Researcher: The target is the macrolide export ATP-binding/permease protein MacB from Bacillota: MIEISKLNKYYKVGKGKMHALKDIDLTIKDGESLAIQGKSGAGKSTLMHIMGLLDSYDSGSLKIDGQEIKGLSDGKLATIRNQKIGFVMQDFSLLDHKSVIMNVMLPLYFNHKYSFKKMNKLALEALERVGIKEQANKKANQLSGGQRQRVAIARAIISKPEIILADEPTGALDSETSVEIMNLLKELNEKNGITLIVITHDDSVADYCKRKIIVKDGCIVE

The starting minibinder is: QYNLEHRIYYDLLKRFYRSAILVVEMRLRAGKDTDEKRAVFKRVLRILKEQLQRVIDAEKAAQ

Backbone model:
């Protein structure tokens, strides 16, 4: 469960500052699907980065599974991210010159309890789950955008996270491929119980989620 | 033009790879893995550091 109370974020811009998030209150229950909508520059990415533990906040509270995030060391934050949060990004964020299976296995290197044989098996299972196992030995740069996003989703789910954060997950894809990717994410939410949070400016993408909020000028405006 | 959205984007990528690097370094420092596993983790660490450097270079080129 993600709990945000009176959360504020500022960015330094020239000699002044921008109030990027203004007294945000948001609760996301386990297993929810939530779309966060708004225009470019409205604060969507800032909110996603903070929920993903990739950026700090200036005041207020963020709790994940009852744990207050403010004041935790970088090492503790990195451990929580690796165990609880899967990321799916518009630009895929893959190691382009490395194999598909290497990209998918990356999160498992952060968990010392698996043998390399077990890690390889888990990576192939994750690739099969997203329908791209046949491409396991290709380099990521040999794949289409839709294939790359399937690899990114396999990487996101391999550690069995509680939360998937998807930032414009279909923004670089054609409409038919976008439907395939969004149905995959919806299935992970509905059948696997993973909390799904989608950042998008596209109403058709947002409609895949049961709950929707709008961020405008750093505020949630529903 | 390099703006606040570009800065947030590159900061996200850098933090993503720095986070992964930190976890692998913590694992290696703990000293509880076999020599075979340690060798693999050192190779993974090198790959992650190379990728972080590529992100840093890409940001400089965009400025």
């Amino acid at each position: 469960m993600i709990e945000i109370s009176k959360l504020n974020k500022y960015y330094k811009v020239g000699k002044g500052k921008m109030h990027a998030l203004k007294d945000i209150d948001l609760t996301i229950k386990d297993g929810e699907s939530l779309a966060i909508q708004g225009k470019s520059g409205a604060g969507k990415s800032t909110l996603m980065h903070i929920m993903g533990l990739l950026d700090s906040y200036d005041s207020g509270s963020l709790k994940i599974d009852g744990q207050e995030i403010k004041g935790l060391s970088d090492g503790k934050l990195a451990t929580i991210r690796n165990q609880k949060i899967g990321f799916v990004m518009q630009d895929f964020s893959l190691l382009d010159h490395k194999s598909v299976i290497m990209n998918v296995m990356l999160p498992l290197y952060f968990n010392h309890k698996y043998s390399f044989k077990k890690m390889n098996k888990l990576a192939l299972e994750a690739l099969e789950r997203v329908g791209i196992k046949e491409q396991a030995n290709k380099k990521a740069n040999q794949l289409s955008g839709g294939q790359r996003q399937r690899v990114a989703i396999a990487r996101a789910i391999i550690s069995k996270p509680e939360i998937i954060l998807a930032d414009e997950p279909t923004g670089a894809l054609d409409s038919e491929t976008s439907v395939e990717i969004m149905n995959l994410l919806k299935e992970l939410n509905e059948k696997n119980g993973i909390t799904l949070i989608v950042i998008t400016h596209d109403d058709s993408v947002a409609d895949y989620c049961k709950r929707k909020i709008i961020v405008k000028d750093g505020c949630i405006v529903e | 033009q390099y703006n606040l959205e570009h800065r947030i984007y590159y900061d996200l990528l850098k933090r993503f790879y720095r986070s992964a690097i930190l976890v692998v370094e913590m694992r290696l420092r703990a000293g509880k893995d076999t020599d075979e596993k340690r060798a693999v983790f050192k190779r993974v660490l090198r790959i992650l550091k190379e990728q972080l450097q590529r992100v840093i270079d890409a940001e400089k080129a965009a400025q």

Modeller: All structures and effects described here are computed, not measured by experiment.

Researcher: Binder L4, in helix 1, rests against target Y11, V13 and M18. Is L4V likely to harm binding?

Modeller: Yes, likely harmful. The variant has no reliable placement, so its contacts are unknown. Valine may be too short to span this hydrophobic patch. L4 stays.

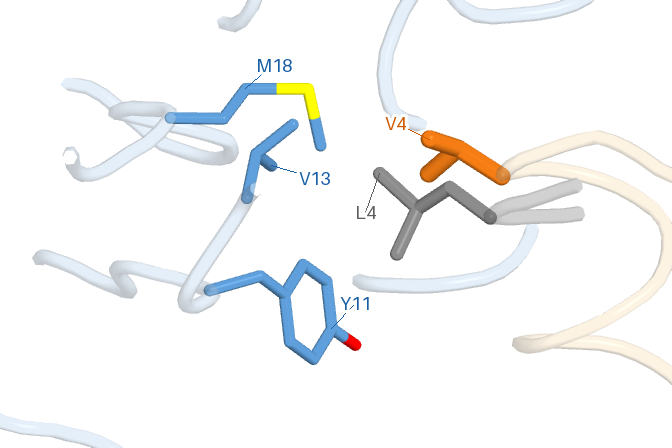
L4V, with the old side chain gray, the new one orange, and target Y11, V13 and M18 blue. The close-ups each come from a single predicted structure, whose polar contacts are dashed; a bond that most other predictions lack is treated as absent in the text.

Researcher: Binder I8, a turn along, lies against target Y11. Estimate whether I8E improves, impairs or maintains binding.

Modeller: It likely impairs it greatly, and no dependable complex emerges. Burying a charge against an aromatic ring is probably costly, so I8 stays.

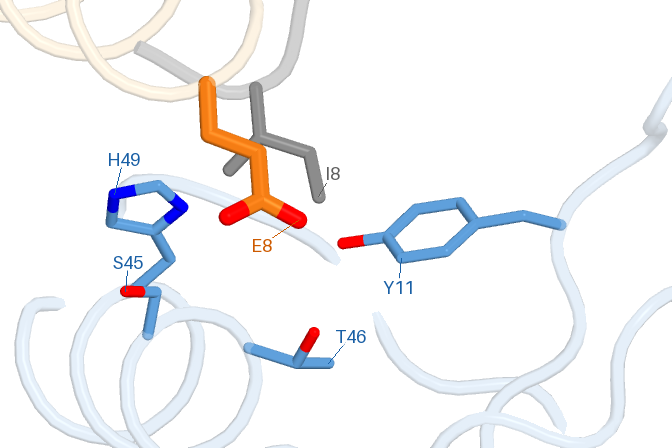
I8E beside target Y11, S45, T46 and H49.

Researcher: Binder L12, in helix 1, touches target H49, L54 and M89. What affinity change is expected for L12H?

Modeller: None to speak of is predicted. Histidine touches target H49 and M89 and hydrogen-bonds to H49, perhaps offsetting the lost L54 contact. Leucine stays.

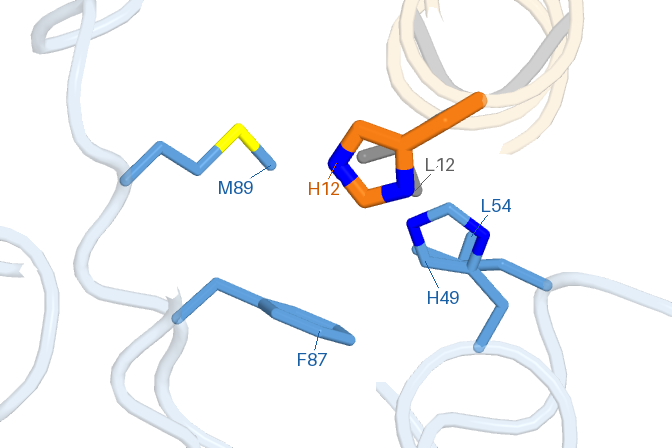
L12H among target H49, L54, F87 and M89.

Researcher: Binder R7, in helix 1, hydrogen-bonds to the backbone of target K12. With R7L, does the binder become less sticky?

Modeller: Yes, it is predicted to be less sticky, and its placement is uncertain. Leucine's side chain cannot donate that hydrogen bond, which may explain the loss. R7 stays.

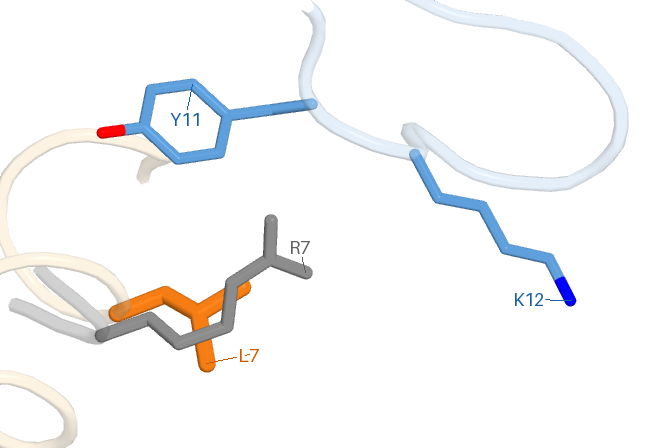
R7L near target Y11 and K12.

Researcher: Binder E5, also in helix 1, hydrogen-bonds to target S40 and the G41 backbone. What's E5N likely to do to binding?

Modeller: Likely diminish it. No trustworthy arrangement is found, but shorter, uncharged asparagine probably holds this loop's hydrogen-bond donors less well. E5 stays.

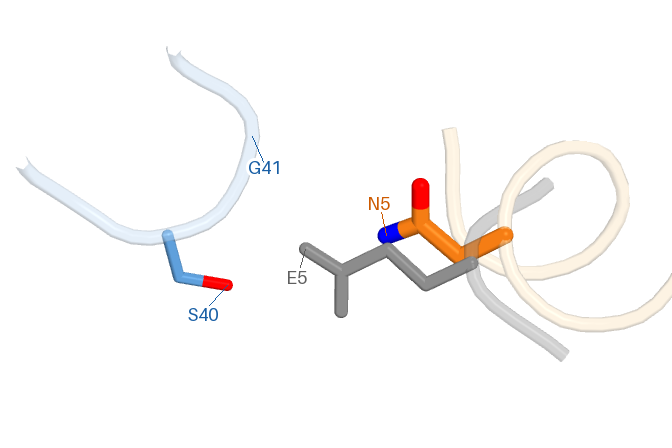
E5N beside target S40 and G41.

Researcher: Binder L48, in helix 2, meets target L106. Tell me whether L48I improves affinity.

Modeller: No, predicted affinity is steady. Isoleucine makes no lasting target contact, while binder F16 gains target F87 and binder I47 gains target L95, possibly compensating. The start remains the running best.

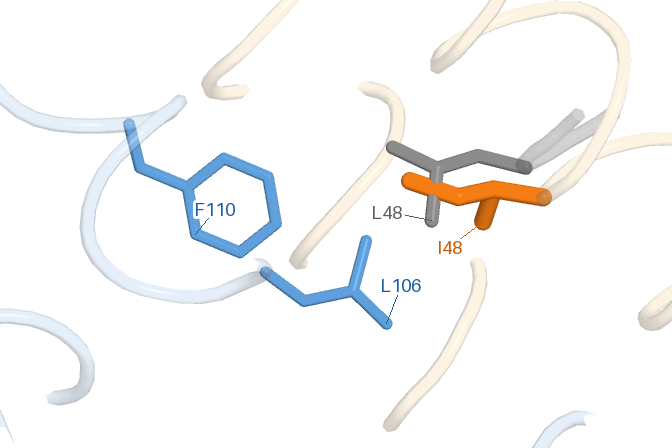
L48I near target L106 and F110.

Researcher: Binder F41, in helix 2, leans on target Y109. Is F41L likely to be harmful?

Modeller: No, likely very beneficial, and it becomes the running best. Leucine still touches target Y109. Binder R27 gains contact with target N111 but loses its hydrogen bond to the H112 backbone, and binder I47 reaches target L95. The smaller hydrophobic side chain may let the helices settle better.

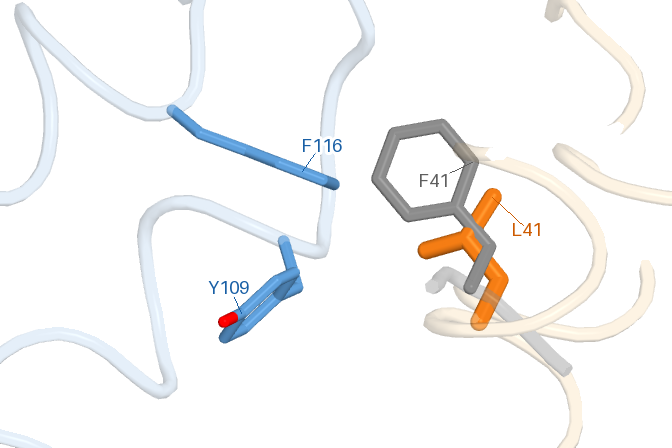
F41L beside target Y109 and F116.

Researcher: With F41L carried forward, binder L12 still touches target H49, L54 and M89. Does L12E improve, impair or maintain binding?

Modeller: It likely impairs it severely, leaving no credible bound arrangement. This largely hydrophobic pocket seems to tolerate histidine's polarity but not a carboxylate stripped of water. The variant is dropped.

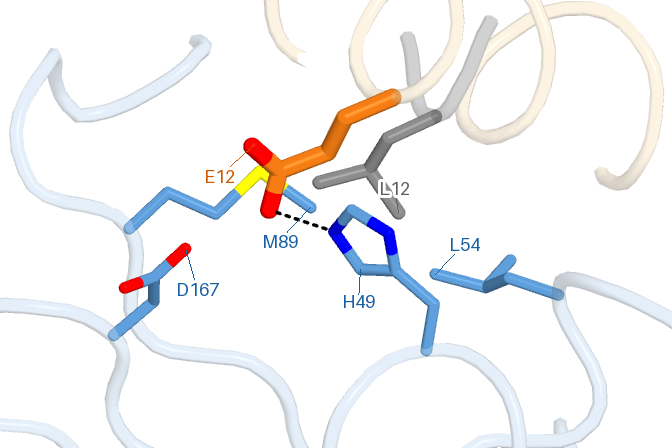
L12E among target H49, L54, M89 and D167.

Researcher: For that same leucine in the same pocket, what affinity change is expected from L12F?

Modeller: A predicted increase. Phenylalanine keeps target H49, L54 and M89 and adds F87, so its larger nonpolar ring probably fills the pocket better. L12F joins the running best.

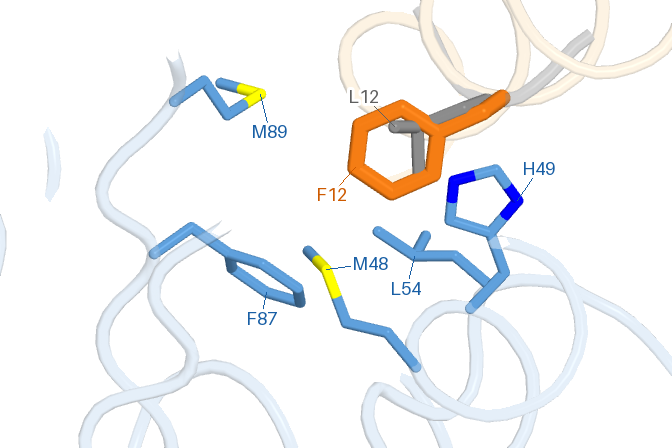
L12F among target M48, H49, L54, F87 and M89.

Researcher: Binder L41 sits against target Y109. Does L41Y make the binder less sticky?

Modeller: Yes, less sticky in the prediction. Tyrosine keeps that contact, but binder R27 loses hydrogen bonds to the target backbone at Y109 and N111. A bulky ring here, as with phenylalanine, may disturb the surrounding fit. L41 stays.

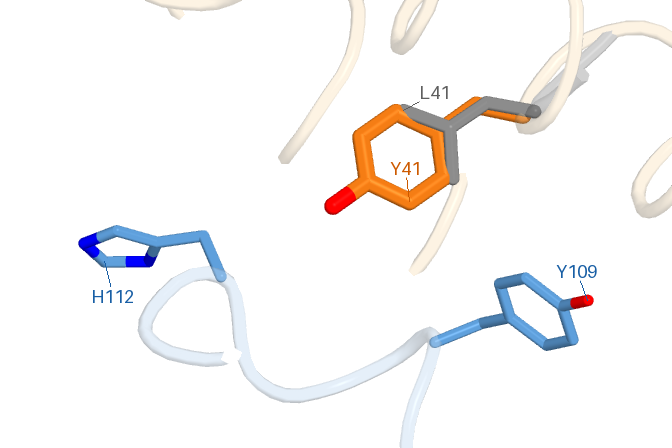
L41Y beside target Y109 and H112.

Researcher: Binder R54, in helix 2, only grazes target H97. What's R54N likely to do?

Modeller: Likely nothing to binding. Asparagine has no persistent target contact, and the arginine probably contributes little. The running best is unchanged.

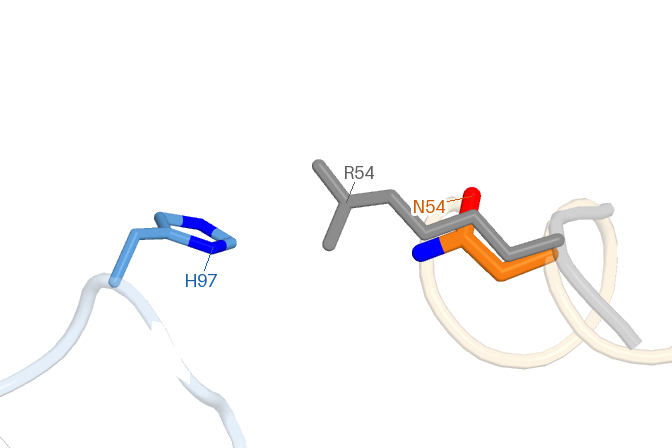
R54N near target H97.

Researcher: Binder Y17, in helix 1, hydrogen-bonds to the backbone of target S93. Tell me whether Y17D improves affinity.

Modeller: No, predicted affinity drops sharply, and the binder cannot be placed reliably. Aspartate probably falls short of the target and puts charge where a ring fits. It is not kept.

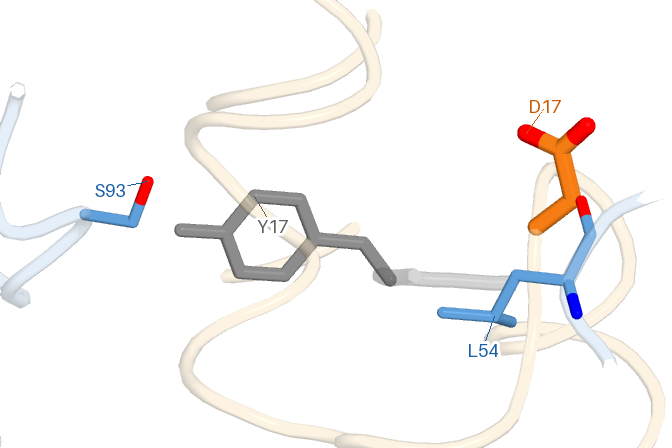
Y17D laid onto the earlier design's pose, near target L54 and S93.

Researcher: Y17W also removes the tyrosine that bonds to target S93. Is it likely to be harmful?

Modeller: No, likely beneficial. Tryptophan lies against target S93 and L95 without that bond, suggesting that broad aromatic contact matters more here. Y17W joins the running best.

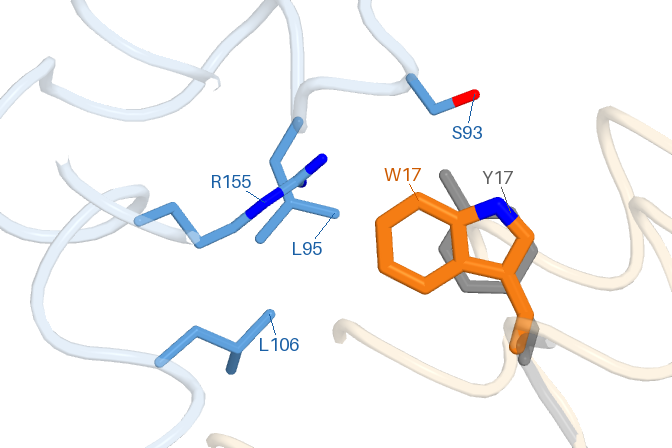
Y17W among target S93, L95, L106 and R155.

Researcher: Binder L48 still meets target L106. Estimate whether L48F improves, impairs or maintains binding.

Modeller: It likely impairs it. Phenylalanine touches target L106 and also F110, but binder W17 loses target S93. The added bulk may shift neighbouring packing at a net cost. L48 stays.

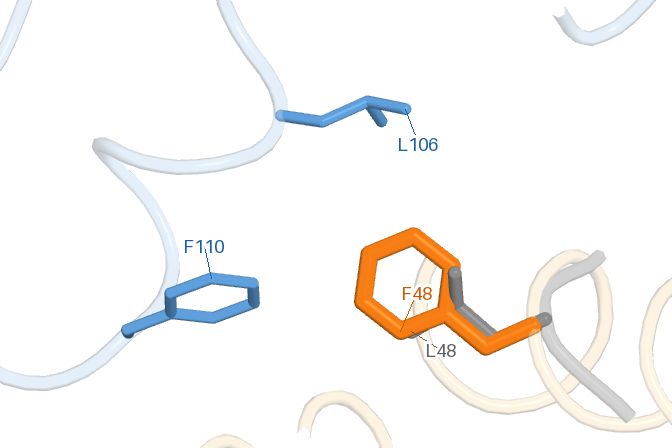
L48F beside target L106 and F110.

Researcher: Returning to binder L41, against target Y109, what affinity change is expected for L41N?

Modeller: A predicted decrease. Asparagine still touches target Y109, as binder R27 now does, and binder F16 gains target S93 and R155. These gains don't explain the decline; a polar amide may simply suit the tyrosine ring less than leucine does. L41 stays.

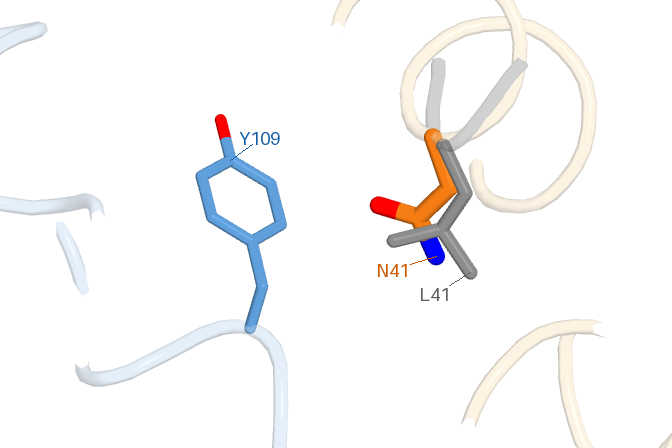
L41N beside target Y109.

Researcher: Binder A30, in helix 1, just brushes target H112. With A30T, does the binder become less sticky?

Modeller: No, it is modelled as about equally sticky. Threonine touches and hydrogen-bonds to target H112, perhaps merely replacing bonds to water. A30 stays.

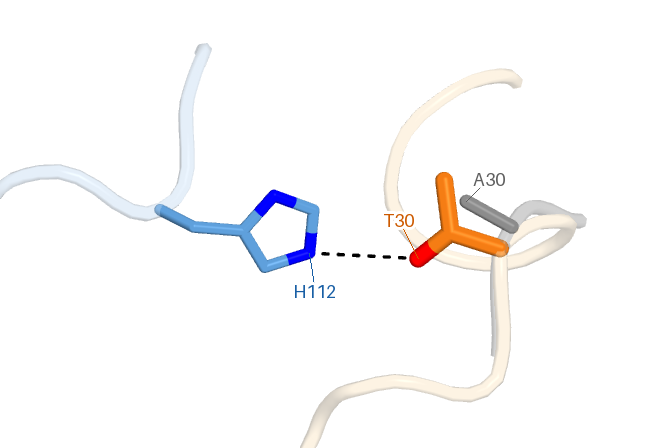
A30T beside target H112.

Researcher: What's L48H, replacing the binder leucine against target L106, likely to do to binding?

Modeller: Likely diminish it. Histidine retains that contact, but a polar ring probably matches this hydrophobic spot less well than leucine or isoleucine. L48 stays.

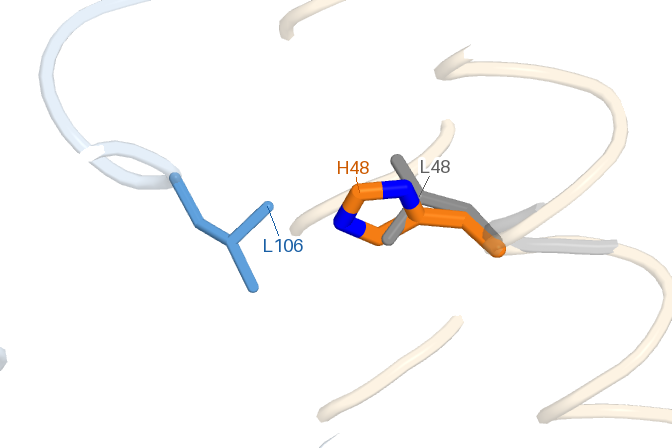
L48H beside target L106.

Researcher: Which design is best overall?

Modeller: F41L+L12F+Y17W, which has a confidently modelled interface and is predicted to bind far better than the start. Its sequence is: QYNLEHRIYYDFLKRFWRSAILVVEMRLRAGKDTDEKRAVLKRVLRILKEQLQRVIDAEKAAQ

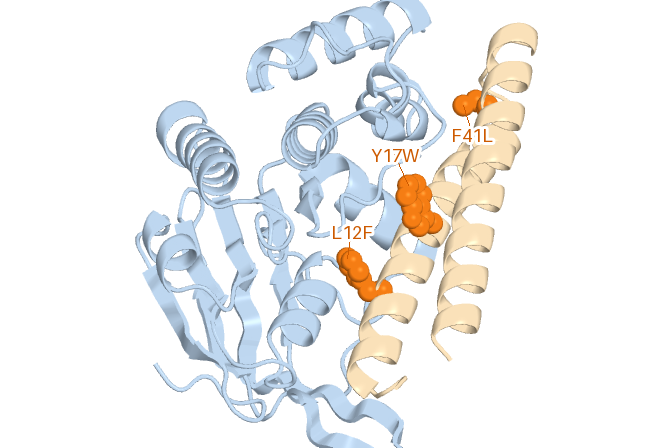
The final complex, with the target pale blue, the binder pale orange and the side chains of F41L+L12F+Y17W as orange spheres.

Researcher: What does this target want from a binder?

Modeller: On binder helix 1, the predictions favor phenylalanine at 12 for the target's H49, L54, F87 and M89 pocket, and tryptophan at 17 against target S93 and L95. They favor keeping hydrophobic L4 and I8 around target Y11, and binder E5 and R7 for hydrogen bonds. On helix 2 they favor medium aliphatic side chains: leucine at 41 against target Y109, and leucine or isoleucine at 48.

They disfavor acidic residues at binder positions 8, 12 and 17 most strongly, followed by rings or polar groups at 41 and 48, a shorter side chain at 4, and the substitutions tried at 5 and 7. The changes at 30 and 54 make little predicted difference.